# Edits to a minibinder against an aldehyde ferredoxin oxidoreductase domain protein

The target is an aldehyde ferredoxin oxidoreductase C-terminal domain-containing protein from Gammaproteobacteria.

Target sequence: MTGDETTQASLDLAAERIFTLHRAYTVKLMQNNDMRNAHDLICSWVFDKDPKIPVFSEGTDKMDRDDMRESLTLFYEEMGWHPELGCPTRETLNRLGLEDVADDLAAQNLLPA

Starting binder sequence: SLRRRLRRYPEMPGFTAQLIEYLKENGDMDDPEVRQHIKNLEIDYRQGQPFVAFLAIAVREEEAAAAQ

The two are predicted to dock like this:
């Protein structure tokens, strides 16, 4: 129990803003707002051929493809990004004080509806 | 929680670099999916963004543990 919940909320918001800003920047760099399919999926080789990949070196359970897709959807929803695309939405960018970023993505036809 | 993990965001690019090196040394470089995955991770690394799938996995693991 902390007596300084406002300060922790401010730090959480700042982290969320920075993380969302970097996502928007990657969308621009790749010129593709379908981040789920273009960027975020782990390749089939990881799931099928080599269980020793470092991302699982500390874990004991290997995640299957359906669990990965669901995990990504839940993550996008938690961040307020488009649940299918993984691209920030105008609503979320505005909430985070990134209205100029939303306008820039829209001007490039990258901002999802 | 997700927000607590985001505060550790500056520490995560090292893991991305380790995954890039692992795939270059051990992955099937004749597989175009492996090559594309390496390129995507290199974008993340150079832009300072952690690979989102790792955070998504961590959130799901926390939720599974809390359900016990």
């Amino acid at each position: 129990m902390t007596g300084d919940e406002t300060t922790q909320a401010s730090l959480d918001l700042a982290a969320e803003r920075i993380f969302t800003l970097h996502r928007a920047y990657t969308v621009k760099l790749m010129q593709n707002n379908d981040m789920r399919n273009a960027h975020d999926l782990i390749c089939s080789w990881v799931f099928d051929k080599d269980p020793k990949i470092p991302v699982f070196s500390e874990g004991t359970d290997k995640m299957d493809r359906d669990d990965m897709r669901e995990s990504l959807t839940l993550f996008y929803e938690e961040m307020g990004w488009h649940p299918e695309l993984g691209c920030p939405t105008r609503e979320t960018l505005n909430r985070l004080g990134l209205e100029d970023v939303a306008d820039d993505l829209a001007a490039q036809n990258l901002l999802p509806a | 929680s997700l927000r607590r993990r985001l505060r550790r965001y500056p520490e995560m690019p090292g893991f991305t670099a380790q995954l890039i090196e692992y795939l270059k040394e051990n992955g099937d470089m004749d597989d175009p999916e492996v090559r594309q995955h390496i390129k995507n991770l290199e974008i993340d690394y150079r832009q300072g963004q952690p690979f989102v799938a790792f955070l998504a996995i961590a959130v799901r693991e926390e939720e599974a543990a809390a359900a016990q």

All structures and outcomes here come from computational predictions, not from measurements.

## The N-terminal segment and the contacts near target I42 and V55

L2V/E33Q/G48N ranks worse than the starting design, which remains the current lead. Binder L2 originally rests against target F75, E78 and M79, binder E33 hydrogen-bonds to target S44, and G48 has no stable partner. The mutant cannot be placed reliably on the target, so the responsible edit is unclear.

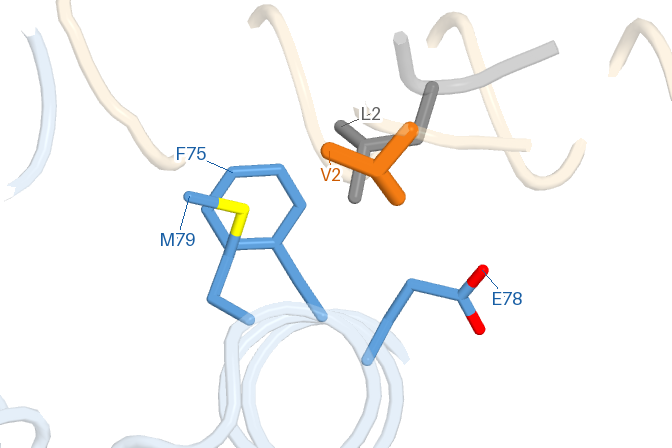
L2V is shown near target F75, E78 and M79, with the old side chain gray, the new one orange and target residues blue. Here and below, any dashes link polar atoms that lie close in one sampled model; the description keeps to bonds found in a majority of the models.

H37L/G48F/F54L is predicted to weaken binding greatly. The edits remove the binder's H37 ring from target I42 and C43 and its F54 ring from target V55, while putting a bulky residue at a loop glycine. Lost packing or a strained loop could be at fault, but no dependable complex emerges to distinguish them.

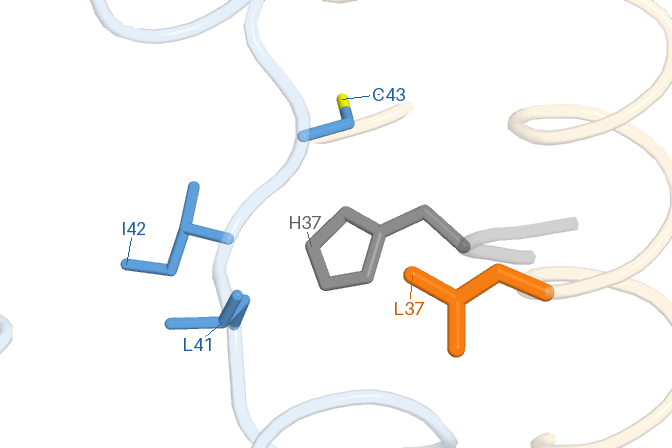
H37L is overlaid on the earlier design's pose beside target L41, I42 and C43.

With F15Y/E33Q/F51K, the modelled interface deteriorates. In the lead, binder F15 touches target V55, and binder F51 lies against target H39, D40 and I42. Lysine might seem a suitable partner for D40, but the mutant's binding mode is too uncertain to show such a pair or to separate the edits.

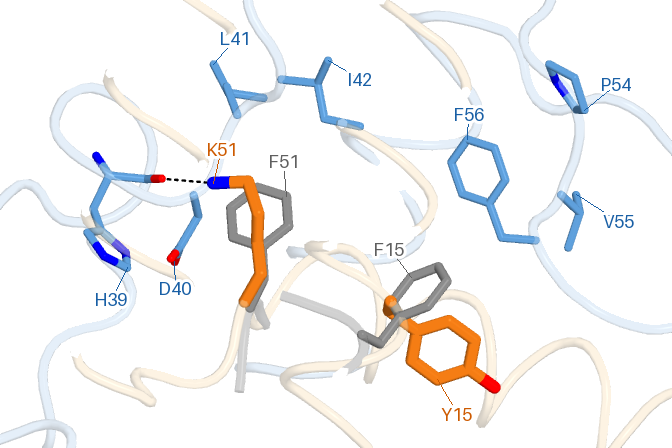
F51K and F15Y appear with target H39, D40, I42 and V55.

L6M/E33L/Q49I is expected to reduce affinity. Beforehand, binder L6 fits among target E16, F19 and M79, and binder Q49 meets target H22. Leucine at binder position 33 cannot keep glutamate's side-chain hydrogen bonds to target S44, although without a settled model this is only one possible cause.

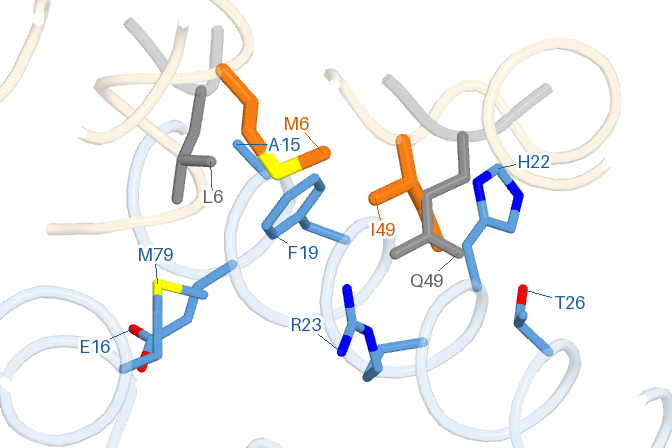
Q49I and L6M are overlaid on the earlier design's pose near target E16, F19, H22 and M79.

F15I/Y22L ranks about the same as the current lead and is not kept. Binder I15 only grazes target V55. Binder L22 retains target I53 but gives up tyrosine's contacts with W45 and P54 and its hydrogen bond to D50. Binder N26 now reaches W45, which may compensate, and neither original ring appears essential.

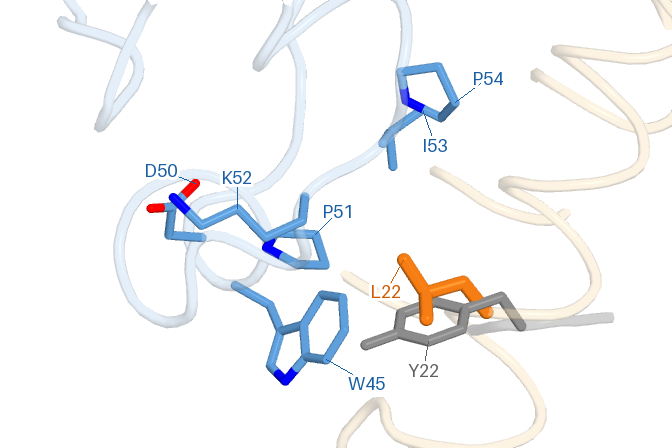
Y22L is shown with target W45, D50, I53 and P54.

Y22L/G48H/F54D ranks far worse. No reliable placement is found, but the earlier tolerance of Y22L points toward the other edits. Aspartate at binder position 54 would put a charge beside hydrophobic target V55, and histidine may not accommodate the loop shape that glycine allows.

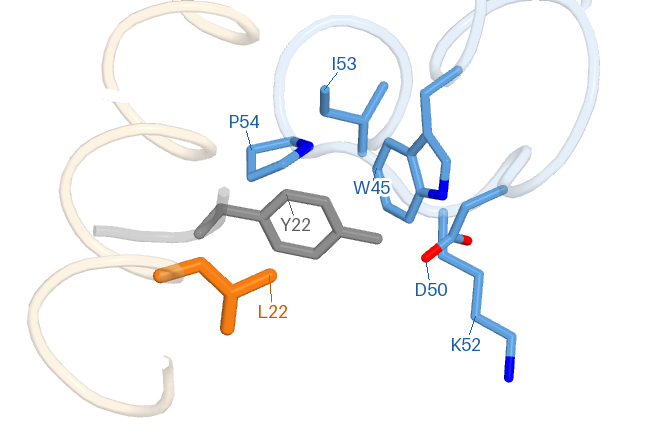
Y22L is overlaid on the earlier design's pose among target W45, D50, K52, I53 and P54.

The R7W/F51M/F54E mutant is predicted to bind more weakly. Binder R7 had touched target L11 and formed a salt bridge with D12, which tryptophan cannot replace. Binder positions 51 and 54 also lose their rings, the latter again to an acid. Any of these could matter, since the mutant's orientation is unresolved.

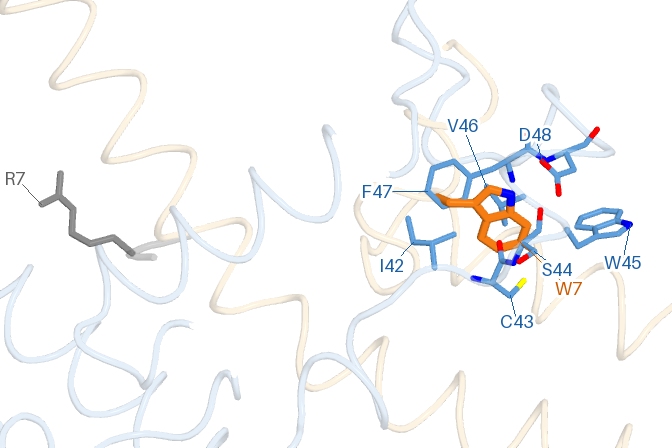
R7W is overlaid on the earlier design's pose, with target I42 through D48 drawn.

## The central surface around target F19, H22 and H39

The modelled interface improves with P10R/F51H, which becomes the current lead. Binder P10 had no persistent contact, whereas R10 reaches target I18 and F19. Binder H51 stays against target H39 and D40, trading phenylalanine's contact with I42 for a hydrogen bond to the H39 backbone. A polar ring plausibly suits this polar patch, though either edit could supply the gain.

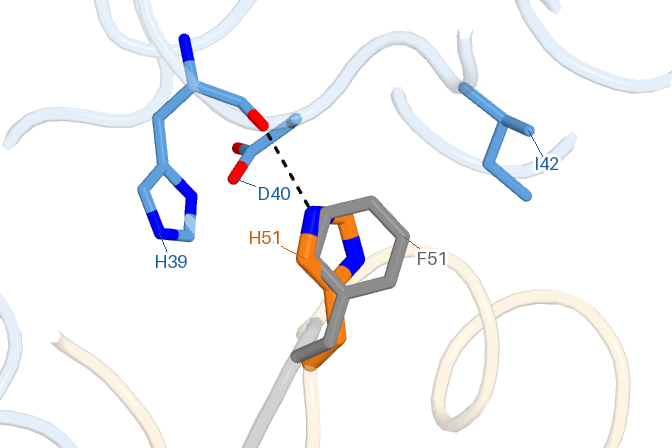
F51H is shown beside target H39, D40 and I42.

F54Y is predicted to strengthen binding and is carried forward. In the lead it replaces, binder F54 contacts target I42 and F56; tyrosine keeps I42 and meets I53 in place of F56. This lone edit isolates a benefit of the added hydroxyl. Tyrosine may preserve aromatic packing while better suiting a partly polar edge, but no new hydrogen bond appears at this stage.

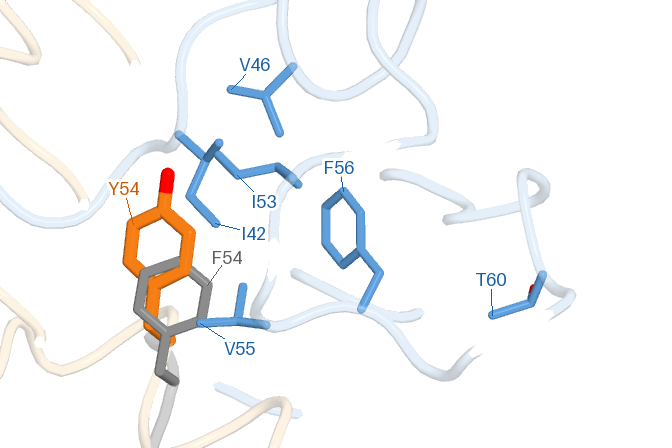
F54Y is shown among target I42, I53, V55 and F56.

L19E/Q49M/A53G ranks better and takes over as the current lead. Binder M49 covers target F19 and H22 as glutamine did, and its less polar chain may suit those rings. Binder G53 loses alanine's contact with target M68 and only brushes D40, I42 and L72. Binder E19 brings a like charge close to target D50, which also loses its hydrogen bond with binder Y22. These mixed changes do not fully explain the gain.

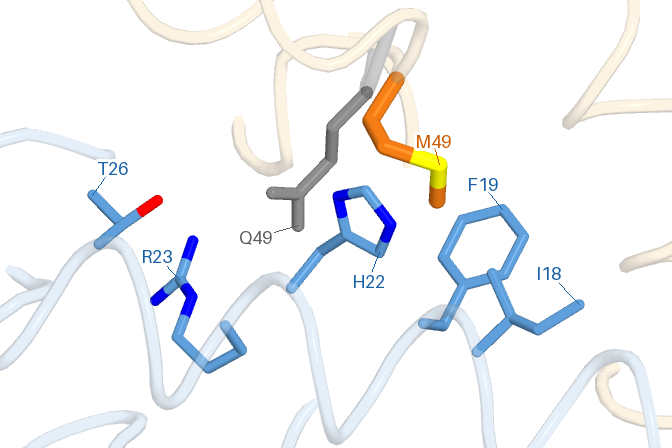
Q49M appears with target F19, H22, R23 and T26.

Q47M leaves predicted affinity essentially unchanged and is not retained. Binder Q47 hydrogen-bonds to target H22 and T26 while leaning on H22 and Y25. Methionine keeps only the packing, suggesting that the hydrogen bonds add little overall or that nonpolar contact offsets their loss.

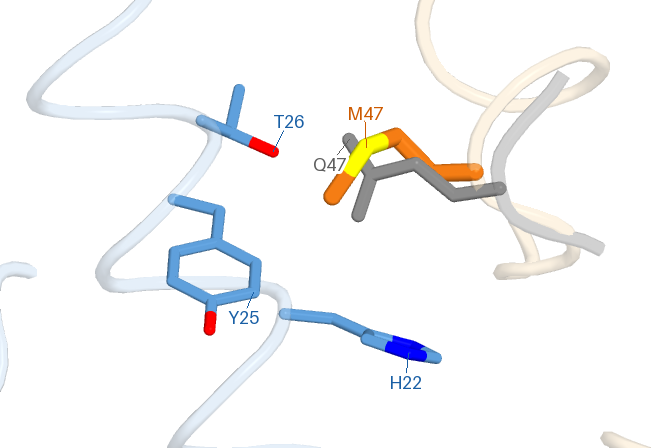
Q47M is shown with target H22, Y25 and T26.

For P50G/Y54I/L55V, predicted binding weakens. Each binder side chain shrinks and loses a target partner: G50 leaves F19, I54 keeps I53 but not I42, and V55 keeps F75 but not F19. The salt bridge from binder R3 to target E16 also disappears. Thinner hydrophobic coverage is a likely cause, though no single edit can be blamed.

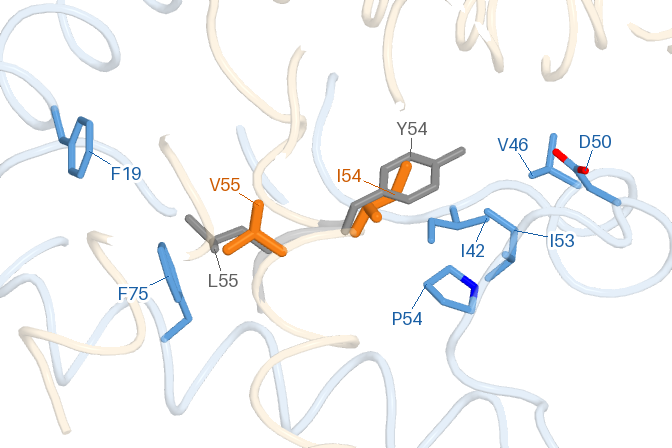
Y54I and L55V are shown near target F19, I42, I53 and F75.

## The faces of binder helices 3 and 4

D28F/Q36L/N40H is expected to reduce affinity sharply. In the current lead, binder D28 meets target W45, binder Q36 skims target M30, and binder N40 hydrogen-bonds with target H39 and the A38 backbone. Histidine may fit that polar arrangement poorly, but the mutant yields no trustworthy complex in which to check.

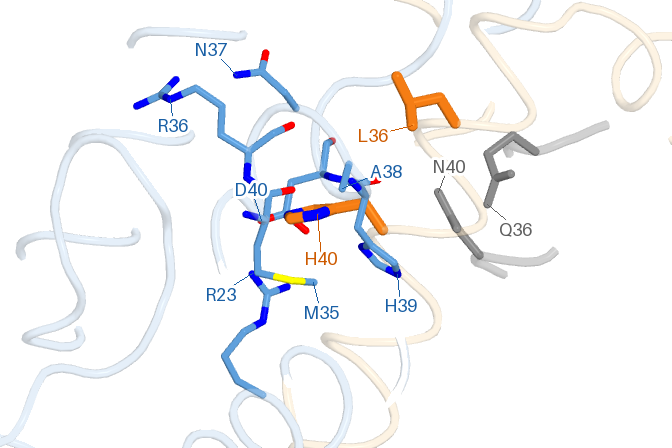
N40H and Q36L are overlaid on the earlier design's pose near target A38, H39 and D40.

P13G/E61Q ranks level with the current lead, which stays in place. Binder position 13 has no lasting contact as either residue. Binder E61 only skirts target V55 and S57, whereas Q61 lies along P54, V55 and F56 and hydrogen-bonds to the V55 backbone. The added contacts bring no evident net benefit in this pairing.

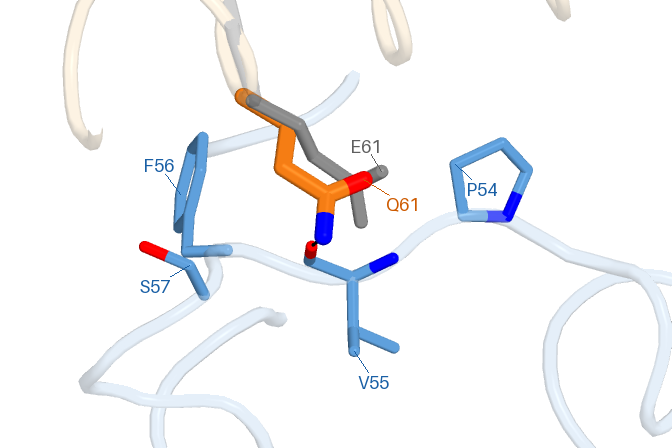
E61Q is shown alongside target P54, V55, F56 and S57.

F15P/E33A/V52P is predicted to bind more tightly, and all three edits are kept. Binder P15 lightly touches target K52, where F15 no longer had a steady partner, and binder A33 preserves contact with target C43. Binder P52 retains target D40 and F75 but loses R23 and W81; proline may help by stiffening the start of helix 4. Elsewhere, binder L2 leaves the target while binder R4 and R5 gain hydrogen bonds to target E78 and S71, respectively. The individual contributions remain unresolved.

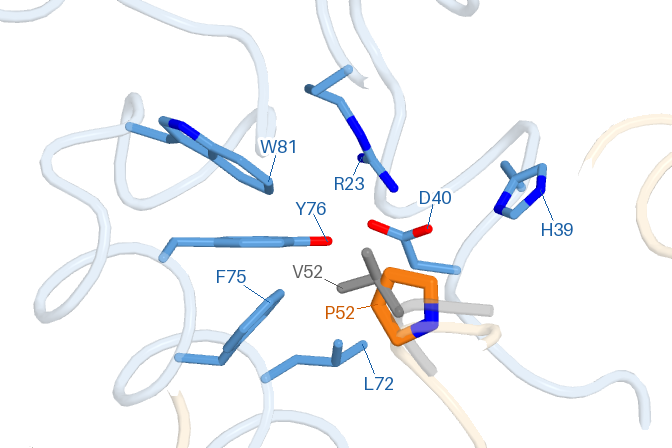
V52P appears with target R23, D40, F75 and W81.

The modelled interface holds steady with D44N, which is not adopted. Both side chains hydrogen-bond to target H39, suggesting that binder position 44 does not need a negative charge for this contact.

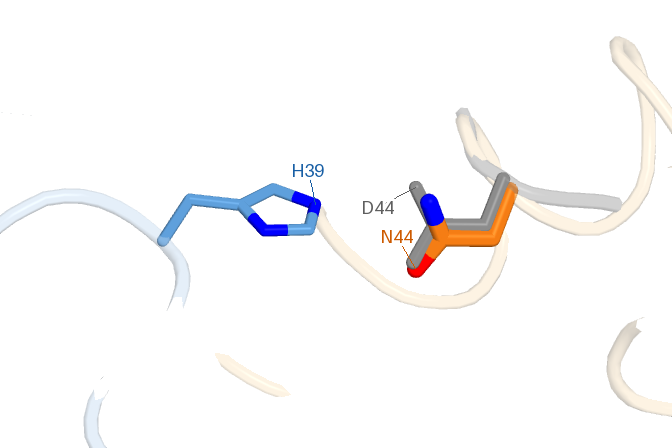
D44N is shown next to target H39.

I57Q/R60M has little effect on expected affinity, so the current lead stands. Binder I57 contacts target F47, I53, P54, M63 and M68, of which glutamine keeps only I53. Binder M60 loses arginine's salt bridge to target D67 but still lies against M63 and D67 and adds S71. The contacts do not explain why these losses cost so little.

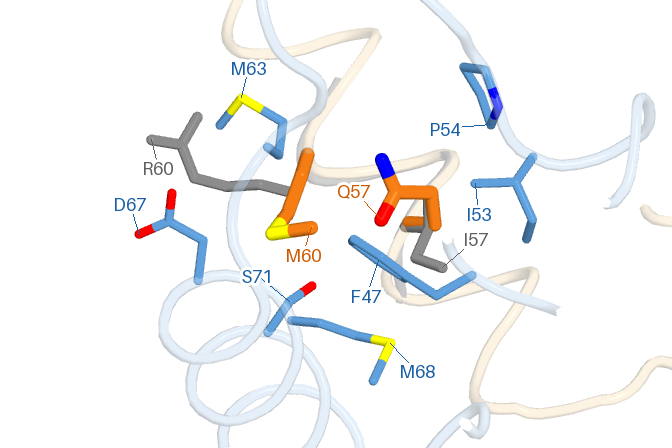
I57Q and R60M are shown with target F47, I53, M63, D67, M68 and S71.

## The whole interface

The best design overall carries P10R/F15P/L19E/E33A/Q49M/F51H/V52P/A53G/F54Y. It ranks far better than the start, and its interface is predicted with confidence.

Final binder sequence: SLRRRLRRYREMPGPTAQEIEYLKENGDMDDPAVRQHIKNLEIDYRQGMPHPGYLAIAVREEEAAAAQ

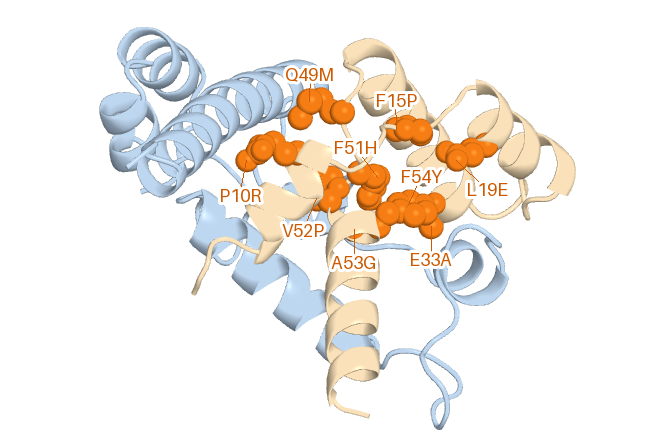
The final complex shows the target in pale blue and the binder in pale orange, with side chains that differ from the start as orange spheres.

The predictions favor nonpolar coverage of target F19 and F75, supplied by binder Y9, M49, P52 and L55. The clearest single preference is tyrosine at binder position 54, which in the final model contacts target I42, K52 and I53 and hydrogen-bonds to D50. Around target H39, the favored design uses hydrogen-bonding side chains: binder N40, H51 and D44, with asparagine serving about as well at 44.

Complementary charges line the modelled edges. Binder R3 pairs with target E16, binder R7 and R10 with target D12, and binder E19 with target K52. Binder positions 22, 47, 57, 60 and 61 also touch the target but tolerate at least one substitution.

The predictions disfavor acidic or aliphatic residues at binder position 54, smaller side chains at 50 and 55, replacement of G48, and disruption of the R7 or N40 contacts. Each of these warnings comes from combined edits, so they are less certain than the preference for Y54.